# Fitting an antibody to a DUF2442 domain

How does an antibody grip a surface that mixes acids, lysines and nonpolar rings? Polar groups shed water on binding and need new partners, while nonpolar groups need a close fit. That is the problem posed by this site on a bacterial DUF2442 domain-containing protein.

Target sequence: MNTAFDNISIIEVSFPKDKIEVTLSDGRSVAVPLSWFPKLSQAPDKELHLFEISPKGYGIHWPKLDEDISIKSFI

Starting antibody Fv: VH: EVQLVESGGGLVQPGGSLRLSCAASGFTFGDYWMSWVRQAPGKGLEWVSVIWTAGSTKYADSVKGRFTISRHNSKNTLYLQMNSLRAEDTAVYYCARVDDGLDVWGQGTTVTVSS VL: DIVMTQSPSFLSASVGDRVTITCRASQGIDIFYLAWYQQKPGKAPKLLIYAASSLQSGVPSRFSGSGSGTEFTLTISSLQPEDFATYYCQQHLSSKPWTFGQGTKLEIK

Computed backbone of the complex, before any changes:
Amino acid sequence: MNTAFDNISIIEVSFPKDKIEVTLSDGRSVAVPLSWFPKLSQAPDKELHLFEISPKGYGIHWPKLDEDISIKSFI
Amino acid sequence: EVQLVESGGGLVQPGGSLRLSCAASGFTFGDYWMSWVRQAPGKGLEWVSVIWTAGSTKYADSVKGRFTISRHNSKNTLYLQMNSLRAEDTAVYYCARVDDGLDVWGQGTTVTVSS
Amino acid sequence: DIVMTQSPSFLSASVGDRVTITCRASQGIDIFYLAWYQQKPGKAPKLLIYAASSLQSGVPSRFSGSGSGTEFTLTISSLQPEDFATYYCQQHLSSKPWTFGQGTKLEIK
Repeated sequence: MNTAFDNISIIEVSFPKDKIEVTLSDGRSVAVPLSWFPKLSQAPDKELHLFEISPKGYGIHWPKLDEDISIKSFI
Repeated sequence: EVQLVESGGGLVQPGGSLRLSCAASGFTFGDYWMSWVRQAPGKGLEWVSVIWTAGSTKYADSVKGRFTISRHNSKNTLYLQMNSLRAEDTAVYYCARVDDGLDVWGQGTTVTVSS
Repeated sequence: DIVMTQSPSFLSASVGDRVTITCRASQGIDIFYLAWYQQKPGKAPKLLIYAASSLQSGVPSRFSGSGSGTEFTLTISSLQPEDFATYYCQQHLSSKPWTFGQGTKLEIK
């Protein structure tokens, strides 16, 4: 069964005021409160920006913060 | 054609050291996370380590403090430095590319730790 | 660590049978972090399924994956002689050490 995730990926991540925002491959930009993710909201700004988007764009990973966020959090 | 080729395996005494190499070709090496996985004779798969594109690393508890994963992106090469080797480190060591799972594997290189 | 437990550890089945292998995780895993591998004797493992249910390129359509949370399954809809192998599930959450299931050895009768 197809899901909304089969053909949509995260291509860009940014941190507008108190939020995390992703740009999706279908052209949408989606922002959610950073406070949904306590490890991120409490992180030093330098460590917050040390993330990697998975190769197929399904998730965002912070190796130093031990946090994983999947595309599911944004759609 | 995407390809990973391991080298550097061999026979080594307990307490010794060995450095494995993995040559990558057919893809943009610097864009992918890379991993080492090992398999002891007759046993299942055991993850060893992963390295992210920016150089962050994680290790299995069984090798932490003894093994060091590294990469040289301009040489398209992944490394595993293995120190303080033990008999239980005897295995085939696989290099693997990470792309929502381990989508490309090398043929493996055999490490034997024996007196 | 997230412990991955496969059931059964050993399976014997006939050509044409429907085969199901179960993988249970010690805690919930988002589907994107669950993969299945096939390994034939003397060979490197081969990725079959990624993201719990997505079929890797070049893998026959008789293979399928499903599940969510703590329980995932690999199904072979009609077993073929070349499917004699050992199968592994794996979680690869970057926030945890990565772990494989203990493996399921499939023999064809």

Every structure and binding outcome here comes from computation, not measurement. Antibody residues carry HC (heavy chain) or LC (light chain) and are numbered sequentially along each chain; unprefixed residues belong to the target. Each candidate is built on and compared with the template, the best design so far.

## HC T53F

Is HC T53F a gain, a loss or a wash?

Prediction: A loss, with no reliable pose. In the template, this CDR-H2 threonine hydrogen-bonds to E52 through both backbone and side chain. Phenylalanine adds bulk and lacks the hydroxyl, which probably leaves the acid less well partnered.

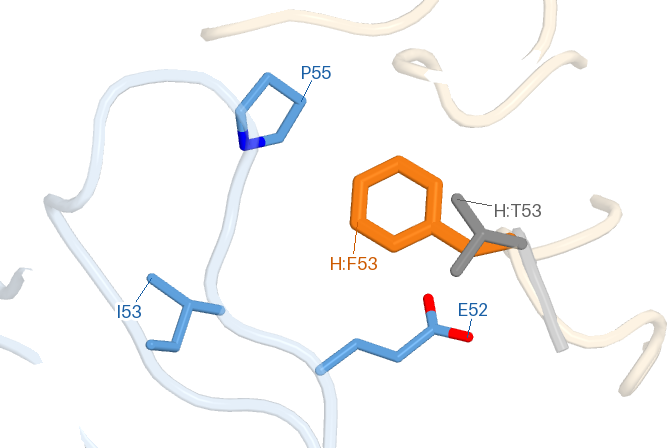
HC T53F beside target E52, I53 and P55, with the old side chain gray, the new one orange and the target blue. Dashes in these pictures mark polar contacts in a single prediction; a bond that most other predictions lack is treated as absent in the text.

## HC Y32F and HC A54P

Would this pair bind less well than the template?

Prediction: Yes, and the pose is uncertain. HC Y32 in CDR-H1 rests on P55, while the backbone of HC A54 in CDR-H2 bonds to E52. Proline has no amide hydrogen to donate, a plausible cause, though the lost tyrosine hydroxyl may also matter.

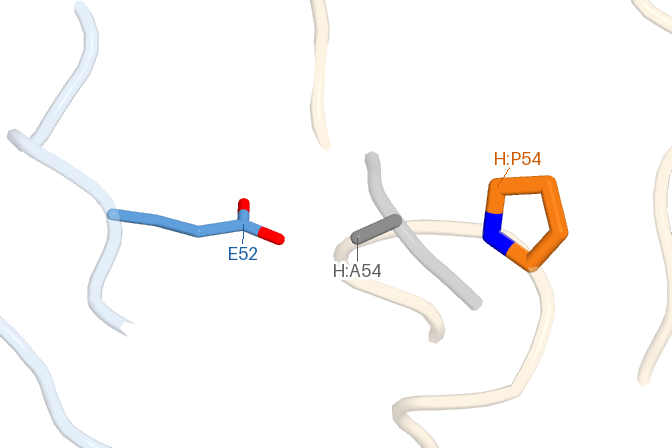
HC A54P near target E52, with the candidate laid onto the template's pose.

## HC Y32L and LC Y33A

Which way does binding go with these mutations?

Prediction: It deteriorates, and no dependable pose emerges. Leucine replaces the ring against P55, and alanine removes a CDR-L1 ring that only grazes G59 and D68 through S70. Either tyrosine might help shape its loop.

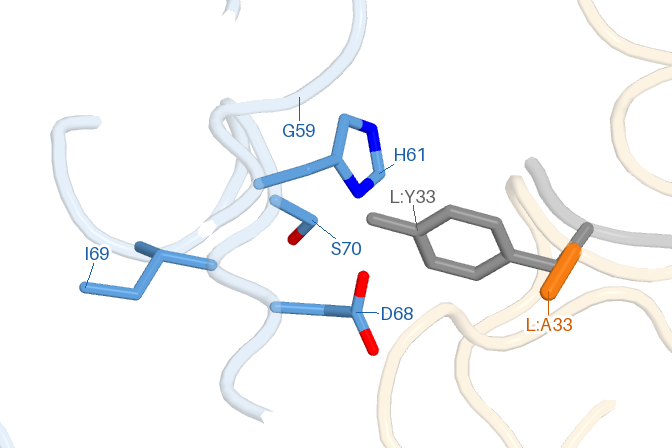
LC Y33A near target G59, H61, D68, I69 and S70.

## HC D100Y and LC S94R

In what direction, if any, would these move binding?

Prediction: Downward, with the pose in doubt. HC D100 in CDR-H3 lies against K56 and Y58. LC S94 in CDR-L3 touches H61 and bonds to D68 through its backbone. Both replacements are much larger, so crowding is possible.

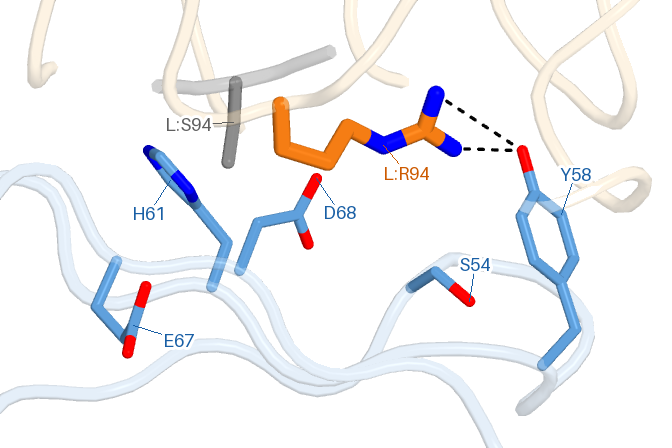
LC S94R with target S54, Y58, H61, E67 and D68.

## HC V98Y and LC S53I

Do these amount to a gain, a loss or a wash?

Prediction: A gain. In CDR-H3, valine hardly reaches P55, whereas tyrosine settles against it. In CDR-L2, isoleucine meets M1, where serine has no steady partner. HC D100 also gains a hydrogen bond to the K56 backbone. Added nonpolar contact probably helps, though neither mutation is tested alone. Both enter the template.

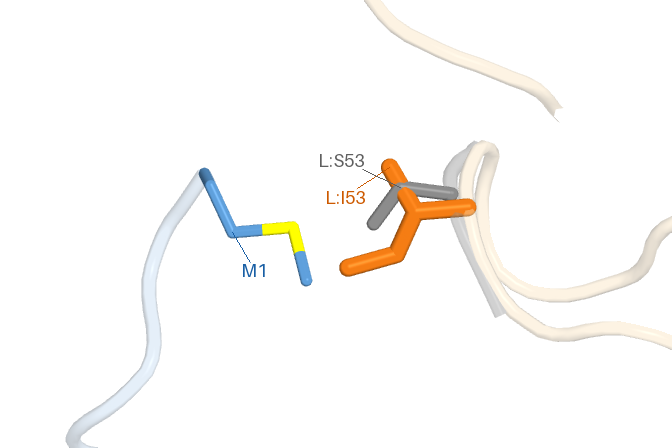
LC S53I beside target M1.

## HC Y98T and LC D30E

Would this candidate bind less well than the updated template?

Prediction: Yes, less well. Threonine largely gives up the contact with P55, and the hydrogen bonds from HC D99 and HC D100 involving K56 backbone or main-chain atoms disappear. The longer acid in CDR-L1 keeps its bond to S70, so suspicion falls mainly on the lost ring.

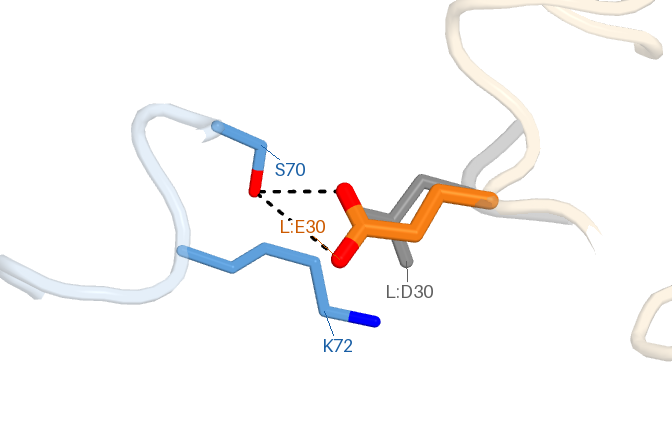
LC D30E near target S70 and K72.

## HC W52Y

What is the direction of any change with HC W52Y?

Prediction: Binding declines. This CDR-H2 tryptophan spans E52 and P63, but tyrosine retains only P63. The broader indole seems better sized to cover both.

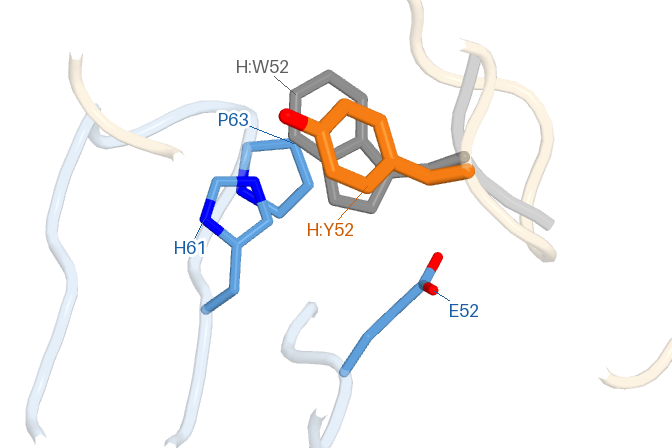
HC W52Y among target E52, H61 and P63.

## HC D100V and LC S95F

Where, if anywhere, would this pair take binding?

Prediction: Sharply downward, with no trustworthy pose. HC D100 hydrogen-bonds to S54 and the K56 backbone. LC S95 in CDR-L3 lies along D66 and E67 and bonds to D68. Neither new side chain can hydrogen-bond, which may strand these polar partners.

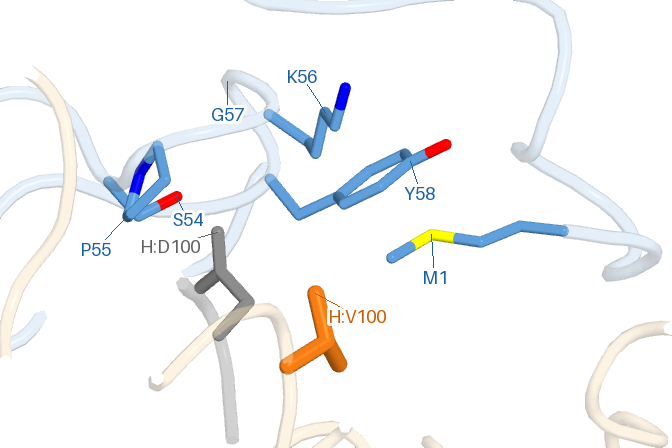
HC D100V near target M1 and the stretch from S54 to Y58.

## LC Y50K

Gain, loss or wash for LC Y50K?

Prediction: A large loss, and the pose is unresolved. This framework tyrosine lies against K56 and Y58. Lysine removes the flat ring and would bring a positive charge near K56; both changes probably hurt.

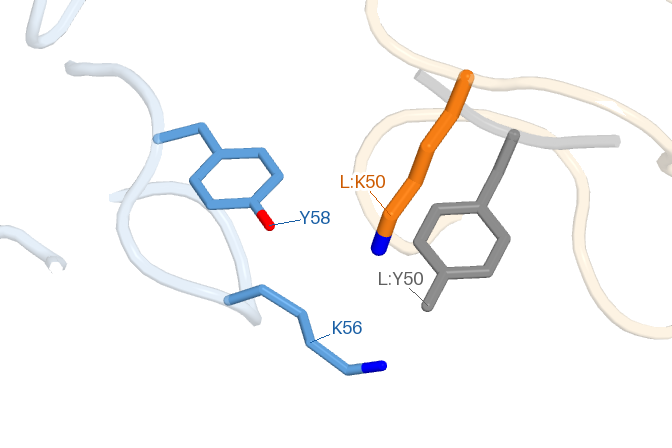
LC Y50K beside target K56 and Y58.

## HC D100G and LC S95N

Would these mutations weaken binding?

Prediction: Yes. Glycine loses the aspartate's bonds to S54 and K56. Asparagine still lies along D66 through D68 but drops the serine's hydrogen bonds to D68. New bonds from LC Y33 to D68 and LC S94 to H61 apparently do not compensate.

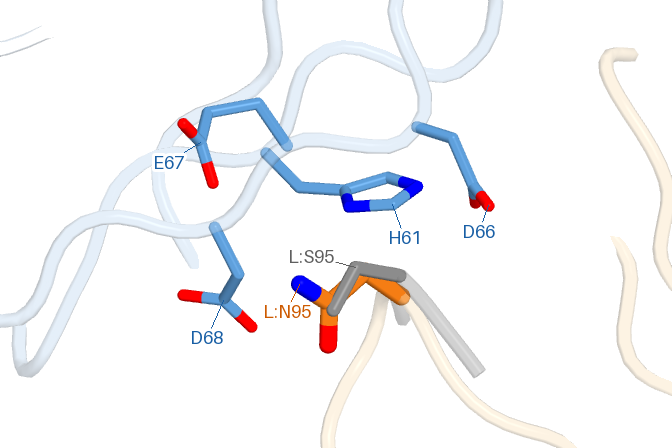
LC S95N with target H61, D66, E67 and D68.

## HC D99S

Which way, if at all, does HC D99S shift binding?

Prediction: It improves. The CDR-H3 aspartate forms a salt bridge and a backbone hydrogen bond with K56, whereas serine only brushes P55 and K56. Meanwhile, HC Y32 and HC W33 gain contact with P55, and HC W33 with E52. Perhaps the smaller, neutral residue lets these rings settle, and the salt bridge does not repay the cost of dehydrating its charges. The template takes this mutation.

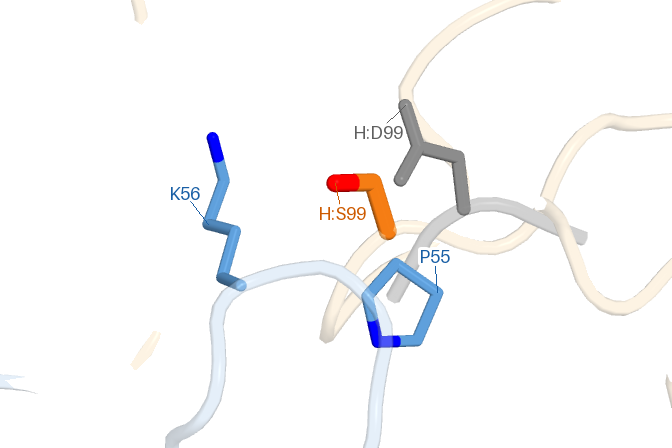
HC D99S near target P55 and K56.

## LC Y50F and LC L93N

In what direction would these mutations move binding, if at all?

Prediction: Upward. Phenylalanine keeps the contacts with K56 and Y58, suggesting that the hydroxyl is dispensable. In CDR-L3, asparagine sits against D68, which leucine scarcely reaches, and its amide may suit the acid better. D68 gains a hydrogen bond from LC Y33 while losing those from LC S95. The credit cannot be divided, and both mutations carry forward.

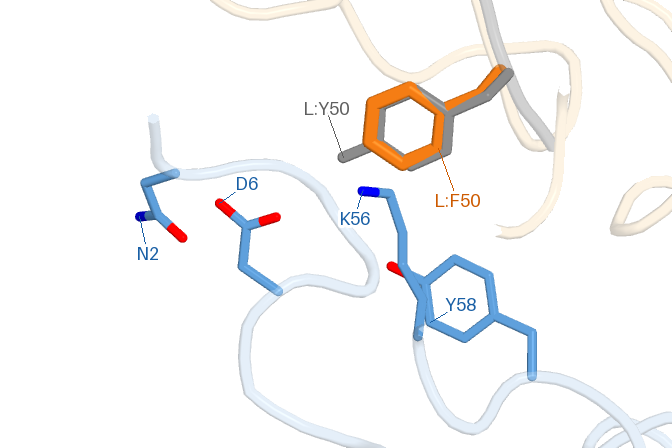
LC Y50F with target N2, D6, K56 and Y58.

## LC I53F and LC S94D

Is this pair a gain, a loss or a wash?

Prediction: A large loss. LC I53 now rests on F5, but phenylalanine finds no lasting contact. Aspartate keeps the serine's backbone bond to D68 yet puts a negative charge beside that acid. Lost packing and repulsion may both contribute.

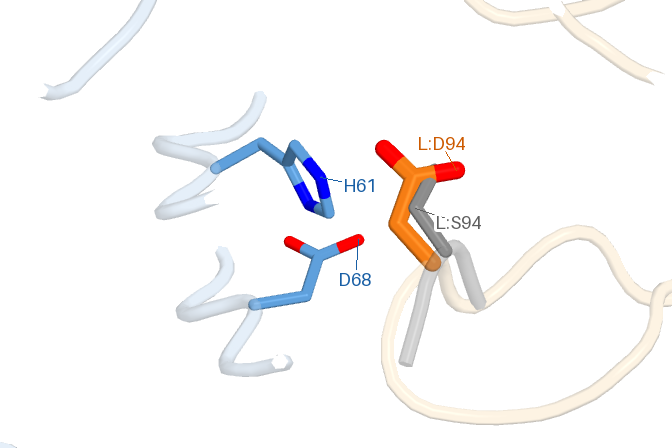
LC S94D beside target H61 and D68.

## HC A54H and HC D100R

Would this candidate bind less well than the template?

Prediction: No, about as well. Histidine keeps the backbone bond to E52, adds a side-chain bond and touches P63. Arginine gives up the bonds to S54 and K56 but stays against K56 and Y58 and reaches the D6 backbone. Elsewhere, LC S94 loses its bond to D68. Gains and losses seem to cancel, and the template stays.

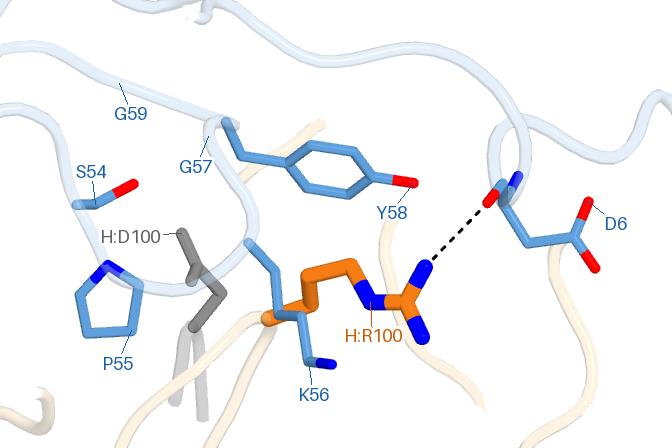
HC D100R with target D6 and the stretch from S54 to G59.

## HC W33H and LC Y33G

Which way does binding go here?

Prediction: It deteriorates greatly, with no credible pose. HC W33 in CDR-H1 bonds to E52 and covers S54, P55 and H61. LC Y33 bonds to D68 and touches S70. Shrinking one ring and deleting the other probably hollows out the interface.

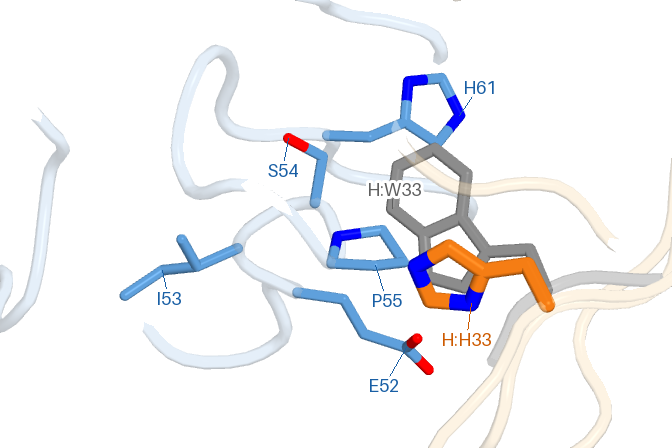
HC W33H near target E52 through P55 and H61, with the candidate laid onto the template's pose.

## LC D30F and LC L55I

Where, if anywhere, would these move binding?

Prediction: Steeply downward. Phenylalanine touches S70 and K72 but cannot keep the aspartate's bond to S70 or complement the lysine's charge. In CDR-L2, isoleucine loses the leucine's contact with M1, perhaps because it branches closer to the backbone. Either could drive the decline.

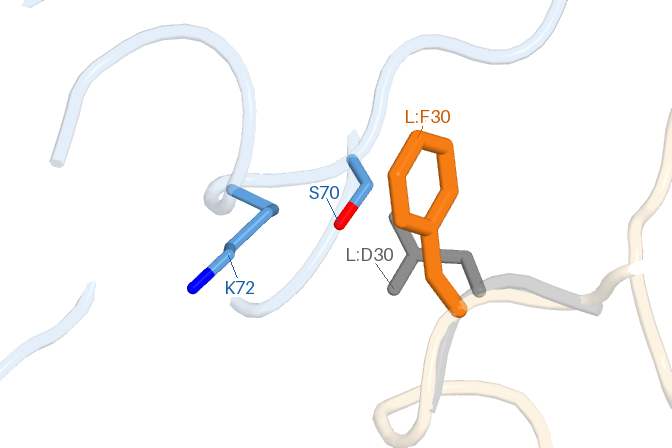
LC D30F beside target S70 and K72.

## HC D100Q and LC F50M

Gain, loss or wash for this combination?

Prediction: A loss. Glutamine keeps contact with Y58 but loses the bonds to S54 and K56. Methionine merely skims K56, where phenylalanine covers both K56 and Y58. Together they appear to loosen the hold on this loop.

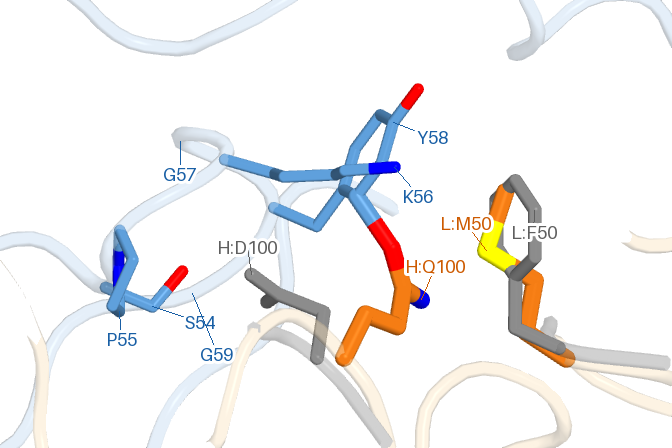
HC D100Q and LC F50M near target residues S54 through G59.

## What the target asks of a binder

The best design carries HC V98Y, HC D99S, LC Y50F, LC S53I and LC L93N. It is predicted to bind far better than the start, with a confidently modelled interface in which HC S99 now hydrogen-bonds to K56.

Final sequence: VH: EVQLVESGGGLVQPGGSLRLSCAASGFTFGDYWMSWVRQAPGKGLEWVSVIWTAGSTKYADSVKGRFTISRHNSKNTLYLQMNSLRAEDTAVYYCARYSDGLDVWGQGTTVTVSS VL: DIVMTQSPSFLSASVGDRVTITCRASQGIDIFYLAWYQQKPGKAPKLLIFAAISLQSGVPSRFSGSGSGTEFTLTISSLQPEDFATYYCQQHNSSKPWTFGQGTKLEIK

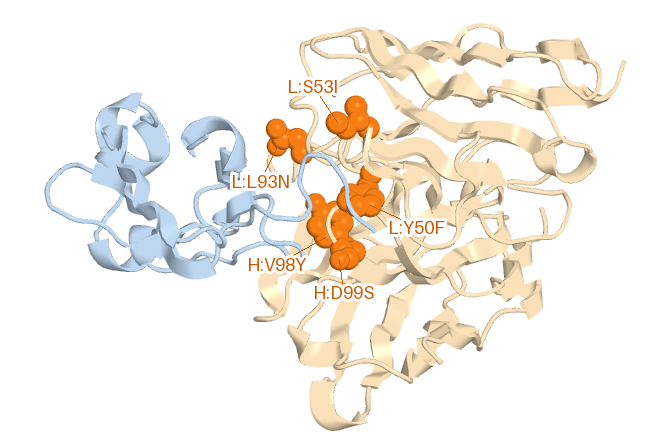
The whole final complex, with the target pale blue, the binder pale orange and the mutated side chains as orange spheres.

The predictions favor rings around the loop from E52 to Y58: tryptophans at HC 33 and 52, tyrosines at HC 32 and 98 against P55, and an aromatic residue at LC 50 against K56 and Y58. They also favor hydrogen-bond donors for E52, supplied by HC T53 and the backbone at HC 54. Near K56, serine beats aspartate at HC 99. Aspartate suits HC 100, although arginine holds level when paired with HC A54H.

Along D66 through S70, the favored partners are small, neutral and polar at LC 93 to 95, with tyrosine at LC 33 and aspartate at LC 30. Isoleucine at LC 53 and leucine at LC 55 cover F5 and M1.

The predictions argue against lysine at LC 50, an acid beside D68, shrinking the interface rings, and swapping hydrogen-bonding side chains for nonpolar bulk. Because most candidates pair mutations, the evidence is clearest for HC 52, 53 and 99 and LC 50, which are each changed alone.